Side-chain preferences of a nanobody designed against a Comamonas DUF4224 protein

A helical isoleucine, within reach of both CDR2 and CDR3 of the starting nanobody, anchors the site on this DUF4224 domain-containing protein from Comamonas. All structures and effects reported here come from computational prediction, not measurement. Residues are numbered sequentially along each chain, not by an antibody scheme.

Target sequence: MSTFLTPDEIKELTGIARGKAGKTREMLQAATLRTMKIPFFLNAVGRPIVTRHSIEGQAIQEDSTETWEPAFSHG

Starting nanobody: QVQLQESGGGLVMTGGSLRLSCAVSGRTDSLNTMAWFRQAPGKEREFVSGMWLGISSTYSADSVKDRFTISRDKTKNTVYLQMNSLKPEDTAVYYCAAIDKARLTTRLGRREMDYWGQGTQVTVSS

In the starting CDR2, W52 covers target I55, E56 and A59, binder I55 meets target L5, E9 and I55, and Y59 lies against target A59 and I60. In CDR3, L108 forms a backbone-to-backbone hydrogen bond with target A59. Every edit is made in the binder, and each mutant is built on and compared with the template, the best design so far.

S57N and T106V, applied together, yield a binder predicted to be tighter. In CDR2, S57 hydrogen-bonds to target R52, and the longer N57 also reaches that residue's backbone and target E56. In CDR3, valine swaps a hydroxyl for a methyl, which suits the nonpolar target I38 and I55, and adds contact with target Q58. Binder S56 also gains hydrogen bonds to target E9 and R52. Neither edit can be credited alone, and both enter the template.

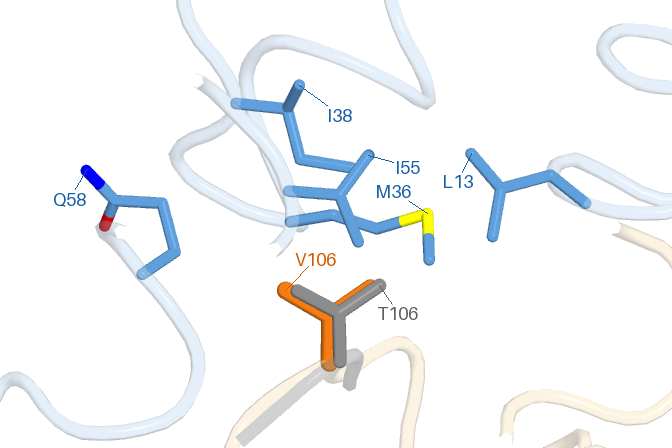
T106V near target M36, I38, I55 and Q58, with the old side chain in gray, the new one in orange and target residues in blue. Dashes in these pictures mark polar contacts in a single prediction; the text follows the consensus of the predictions, so the two can differ.

The Y59W mutant's predicted affinity is far lower than the template's. Here Y59 rests against target E56 and I60, whereas the mutant has no reliable bound arrangement. The larger indole may not fit where a single ring does.

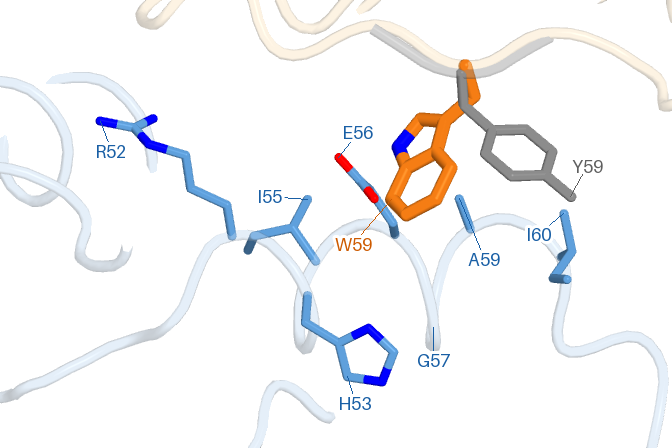
Y59W laid onto the template's pose, near target E56, A59 and I60.

The Y59N change sharply decreases predicted affinity. No dependable pose remains, plausibly because a short polar amide cannot replace the ring's contact with target E56 and I60.

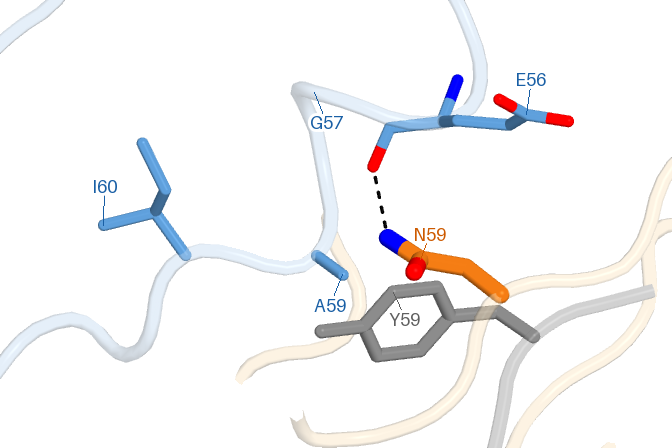
Y59N near target E56, A59 and I60.

Y59R with T105R yields a much looser binder in the model. The pair removes the same ring and puts a long, charged chain in CDR3 where T105 only grazes target M36. The complex cannot be placed with confidence, and either edit could be responsible.

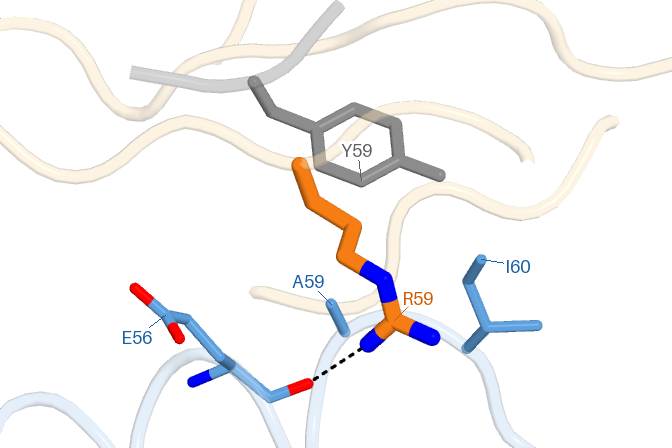
Y59R near target E56, A59 and I60.

For the G54A mutant, computed affinity is higher than the template's. G54 in CDR2 only brushes target E9 and E12, while alanine sits against target E12 and L13. Its methyl probably fills a small gap beside these helical residues, and the edit joins the template.

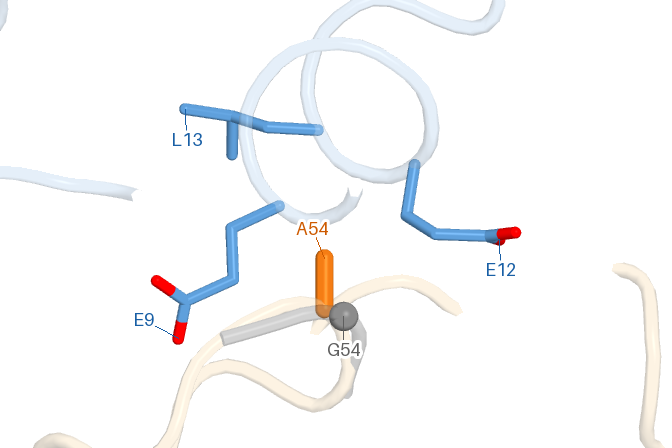
G54A near target E9, E12 and L13.

In CDR3, R107A greatly decreases predicted affinity. Arginine lies along target Q61 and forms a salt bridge with target D63, but alanine just skims target Q58 and A59. The pose shifts and binder L108 loses its backbone hydrogen bond to target A59, suggesting that the long cationic chain helps position the loop.

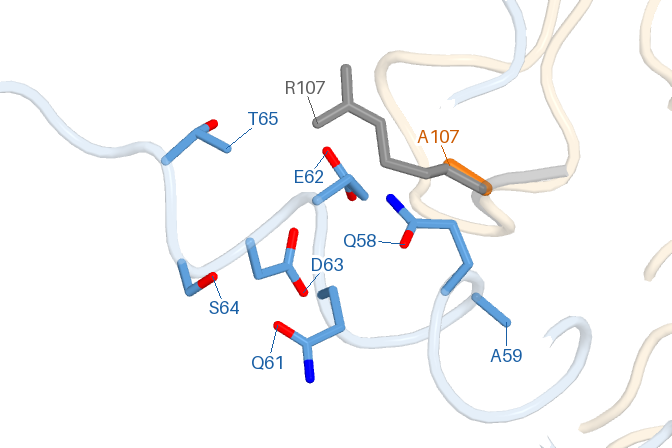
R107A near target Q58, A59, Q61 and D63.

I55S with Y59F yields a binder expected to be far looser, with no trustworthy pose. Serine gives up the branched hydrocarbon that meets target L5, E9 and I55, while phenylalanine removes only a hydroxyl from the ring beside target A59 and I60. Serine is the more drastic substitution, but this mutant does not separate the two.

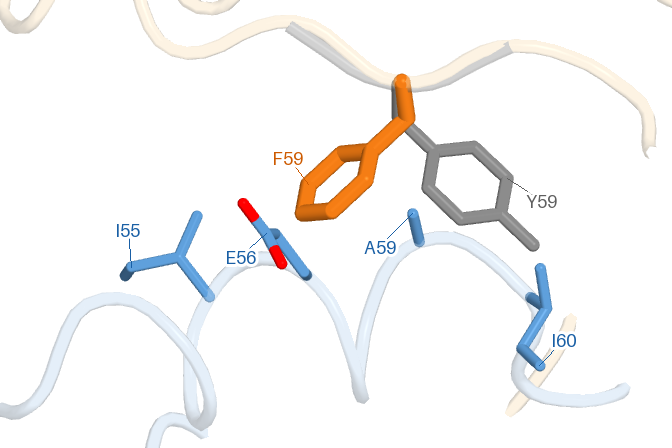
Y59F laid onto the template's pose, near target E56, A59 and I60.

The R107S mutant's predicted affinity falls far below the template's. Its pose is unresolved, and serine, like alanine, lacks the reach and charge with which arginine engages target Q61 and D63.

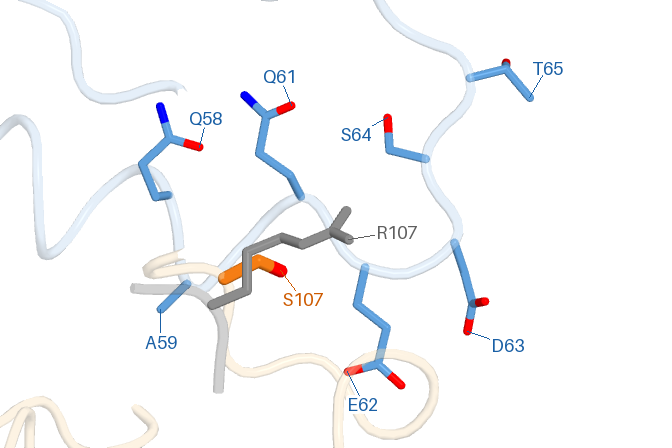
R107S near target Q61, E62 and D63.

Together, R107K and E112A leave predicted affinity about the same. Lysine lacks the salt bridge to target D63 and only brushes target Q58, A59, Q61 and E62. Neither residue at CDR3 position 112 makes a lasting contact, and binder Y59 trades target A59 for E56. Keeping a positive charge near the acidic loop may suffice, or removing the glutamate may offset a loss. The template is retained.

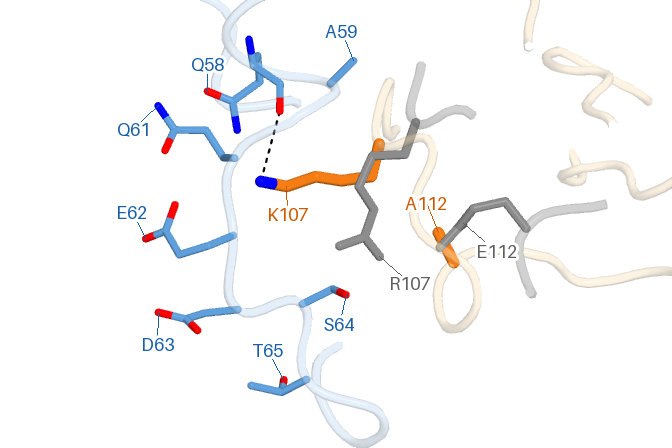
R107K and E112A, with target Q61, E62 and D63.

S56V with E112R yields a much looser predicted binder, whose placement is uncertain. In CDR2, S56 hydrogen-bonds to target E9 through its backbone and to target R52 through a hydroxyl that valine lacks. E112 has no steady contact to lose. Arginine might seem suited to the acidic loop, but its own effect cannot be read from this pair.

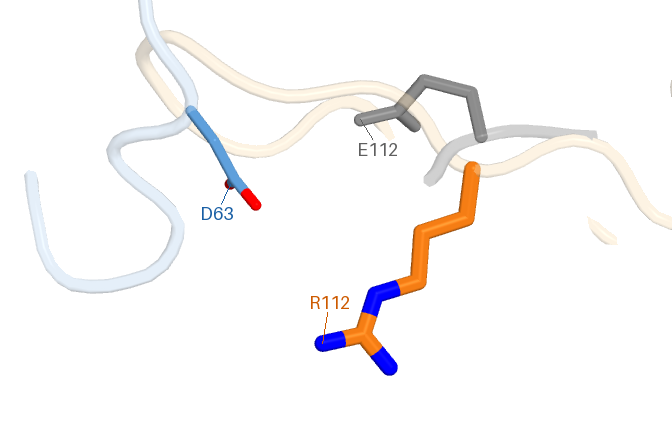
E112R laid onto the template's pose, near target D63.

The modelled affinity of the N57L, R107G mutant is lower than the template's. Leucine contacts target R52, I55 and E56 but cannot make asparagine's hydrogen bonds. Glycine loses target Q61 and D63 and merely grazes target A59 and E62. Binder S56 loses its bonds to target E9 and R52, the two I55 residues separate, and binder E112 nears the like-charged target E62. The contacts do not explain why this drop is milder than with R107A or R107S.

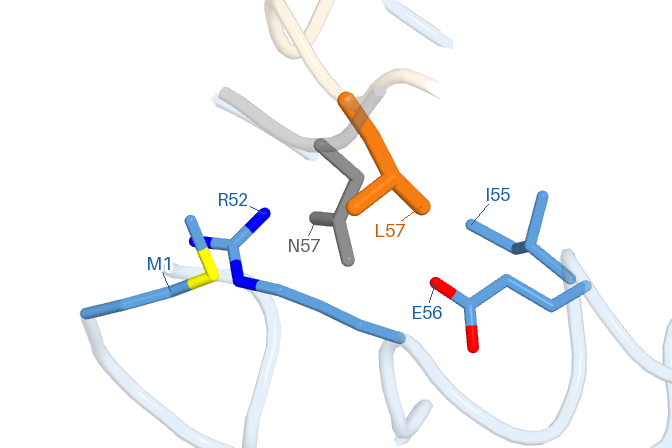
N57L near target M1, R52, I55 and E56.

The N57R change steeply decreases predicted affinity and leaves no credible pose. Asparagine hydrogen-bonds to target R52 and E56, whereas arginine would bring extra bulk and a like charge up against R52, a probable source of repulsion.

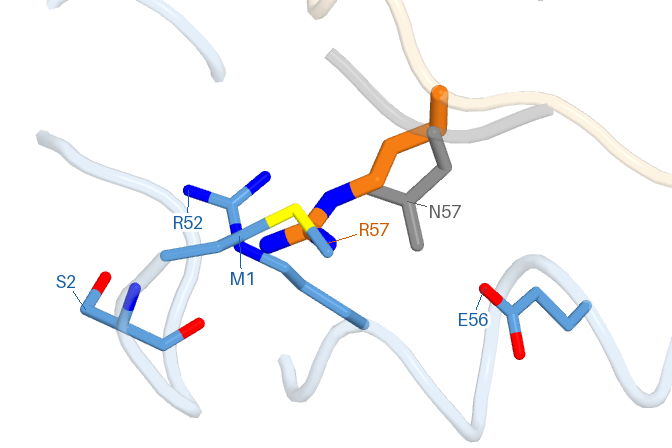
N57R laid onto the template's pose, near target R52 and E56.

A54Y yields a binder computed to be far looser. Tyrosine keeps alanine's contact with target E12 but loses target L13. With alanine also outperforming glycine, the space appears to suit a methyl but not a ring.

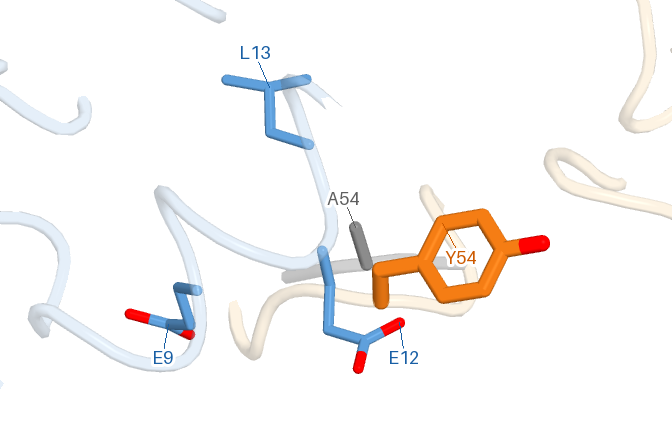
A54Y near target E9, E12 and L13.

For Y59F with R107K, predicted affinity roughly equals the template's. Phenylalanine keeps target A59 and I60 and adds target E56, while lysine retains the salt bridge to target D63 but not the contact with Q61. The tyrosine hydroxyl appears dispensable, which points to I55S as the likelier cause of the earlier I55S, Y59F loss. Neither edit is carried forward.

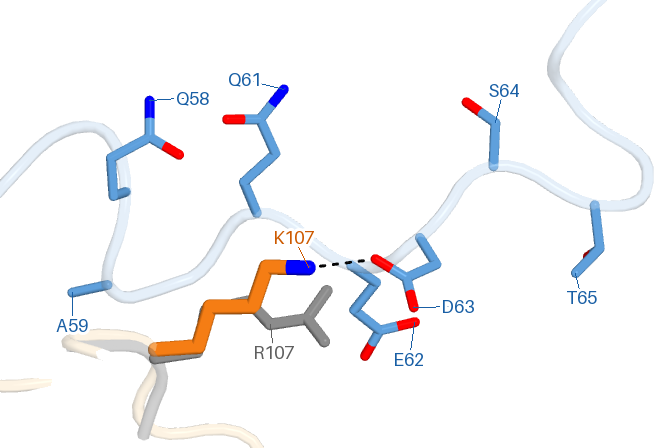
R107K near target Q61, E62 and D63.

The V106W change strongly decreases predicted affinity. Tryptophan keeps valine's contacts with target I38, I55 and Q58, adds target M36 and A59, and hydrogen-bonds to the M36 backbone. Binder F47, Y59 and R107 also gain contacts, while binder L104 leaves target T35. These mostly added contacts do not account for the loss, though the bulky ring may strain CDR3.

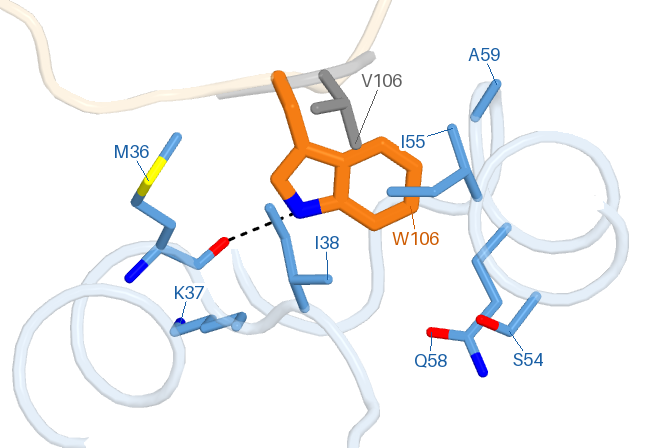
V106W near target M36, I38, I55, Q58 and A59.

T105M yields a far looser binder by prediction, with no settled pose. T105 makes only glancing contact with target M36, so lost contact explains little. The longer chain may crowd the interface or alter the loop's shape.

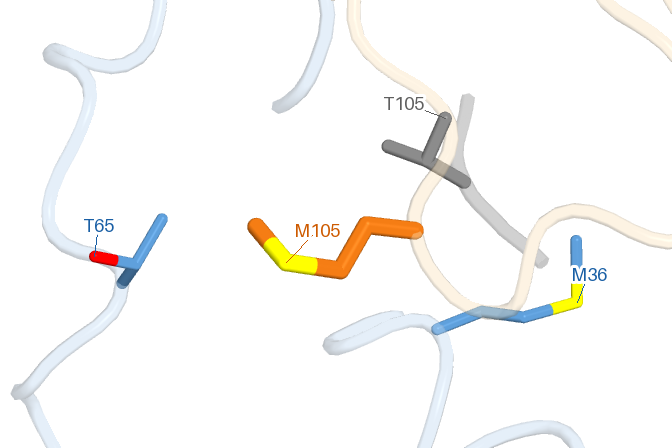
T105M laid onto the template's pose, near target M36 and T65.

The expected affinity of the A54T, I55H mutant is much lower than the template's. Threonine enlarges the side chain facing target E12 and L13, and histidine puts a polar ring against target L5, E9 and I55. With no reliable pose, the loss cannot be divided between them.

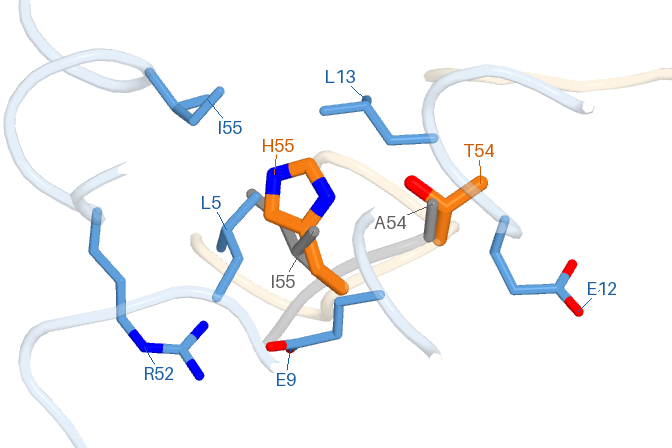
A54T and I55H laid onto the template's pose, near target L5, E9, E12, L13 and I55.

The E112Y change greatly increases predicted affinity. Glutamate has no steady partner, whereas tyrosine lies against target E62 and hydrogen-bonds to the backbone of target D63. Binder R107 gains a hydrogen bond to target Q58, and binder N57 reaches target M1. The gain comes despite the loss of the S56 bonds to target E9 and R52 and the N57 bond to target E56. Because the mutant containing E112A shows no gain, the new contacts probably matter beyond the removal of charge. The edit enters the template.

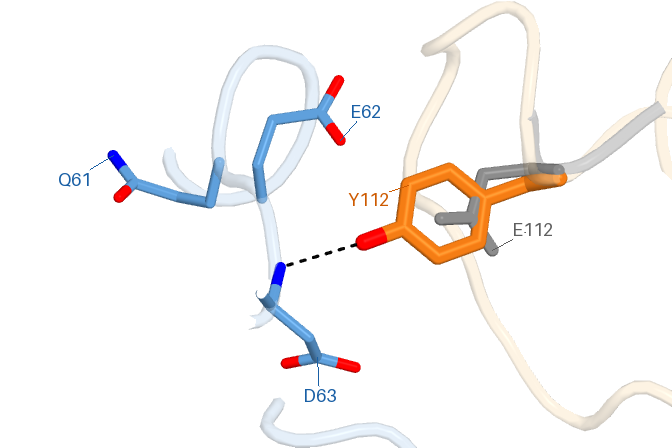
E112Y near target Q61, E62 and D63.

T105A yields a binder predicted to be much looser. Alanine grazes target M36 just as threonine does, but the neighboring V106 loses target I55 and Q58. Binder N57 trades target M1 for a hydrogen bond to target E56, and binder Y59 and R111 gain contacts. Since both smaller and larger replacements fare badly, threonine may help shape CDR3. The template stands.

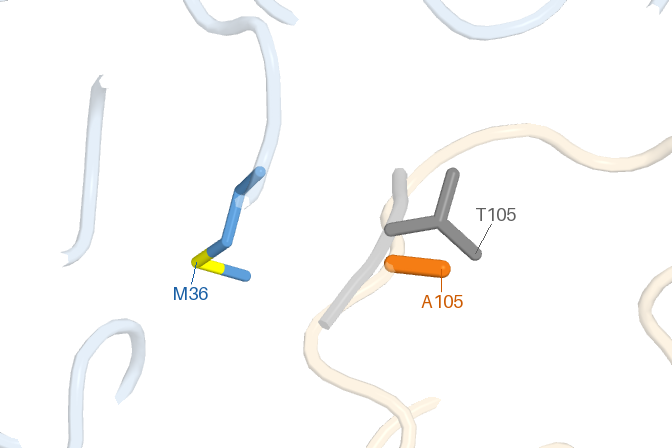
T105A near target M36.

The best design carries G54A, S57N, T106V and E112Y. It has a confidently modelled interface and is predicted to bind far more tightly than the starting nanobody.

Final sequence: QVQLQESGGGLVMTGGSLRLSCAVSGRTDSLNTMAWFRQAPGKEREFVSGMWLAISNTYSADSVKDRFTISRDKTKNTVYLQMNSLKPEDTAVYYCAAIDKARLTVRLGRRYMDYWGQGTQVTVSS

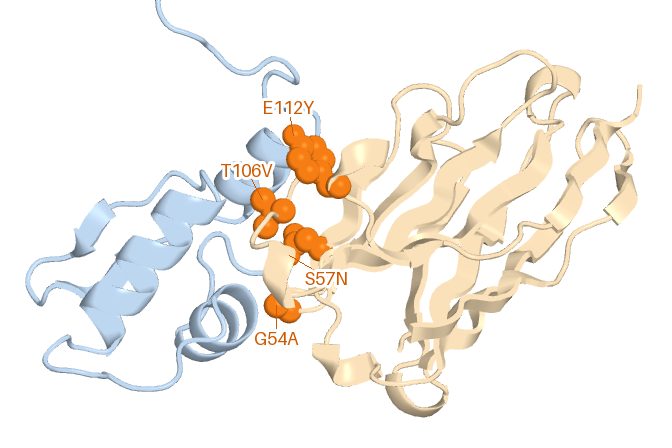
The final complex, with the target in pale blue, the binder in pale orange and side chains that differ from the start as orange spheres.

Against the target's helices, the predictions favor closely sized side chains. These are alanine at binder position 54 for target E12 and L13, isoleucine at 55 for target L5, E9 and I55, and valine at 106 for target I38, I55 and Q58. Position 59 suits tyrosine, or apparently phenylalanine, against target A59 and I60, and a neutral hydrogen-bonding residue at 57 suits target R52. T105 is best kept despite its slight contact. Binder W52, L104 and L108 also carry the interface, although none is varied here.

At the acidic loop, the predictions favor a long positive side chain at binder position 107 for target D63 and tyrosine at 112 for target E62 and the D63 backbone, alongside the salt bridge from binder R111 to target E62. They disfavor large rings at 54 and 106, tryptophan or asparagine at 59, arginine at 57, short side chains at 107 and, less certainly, polar replacements at 55.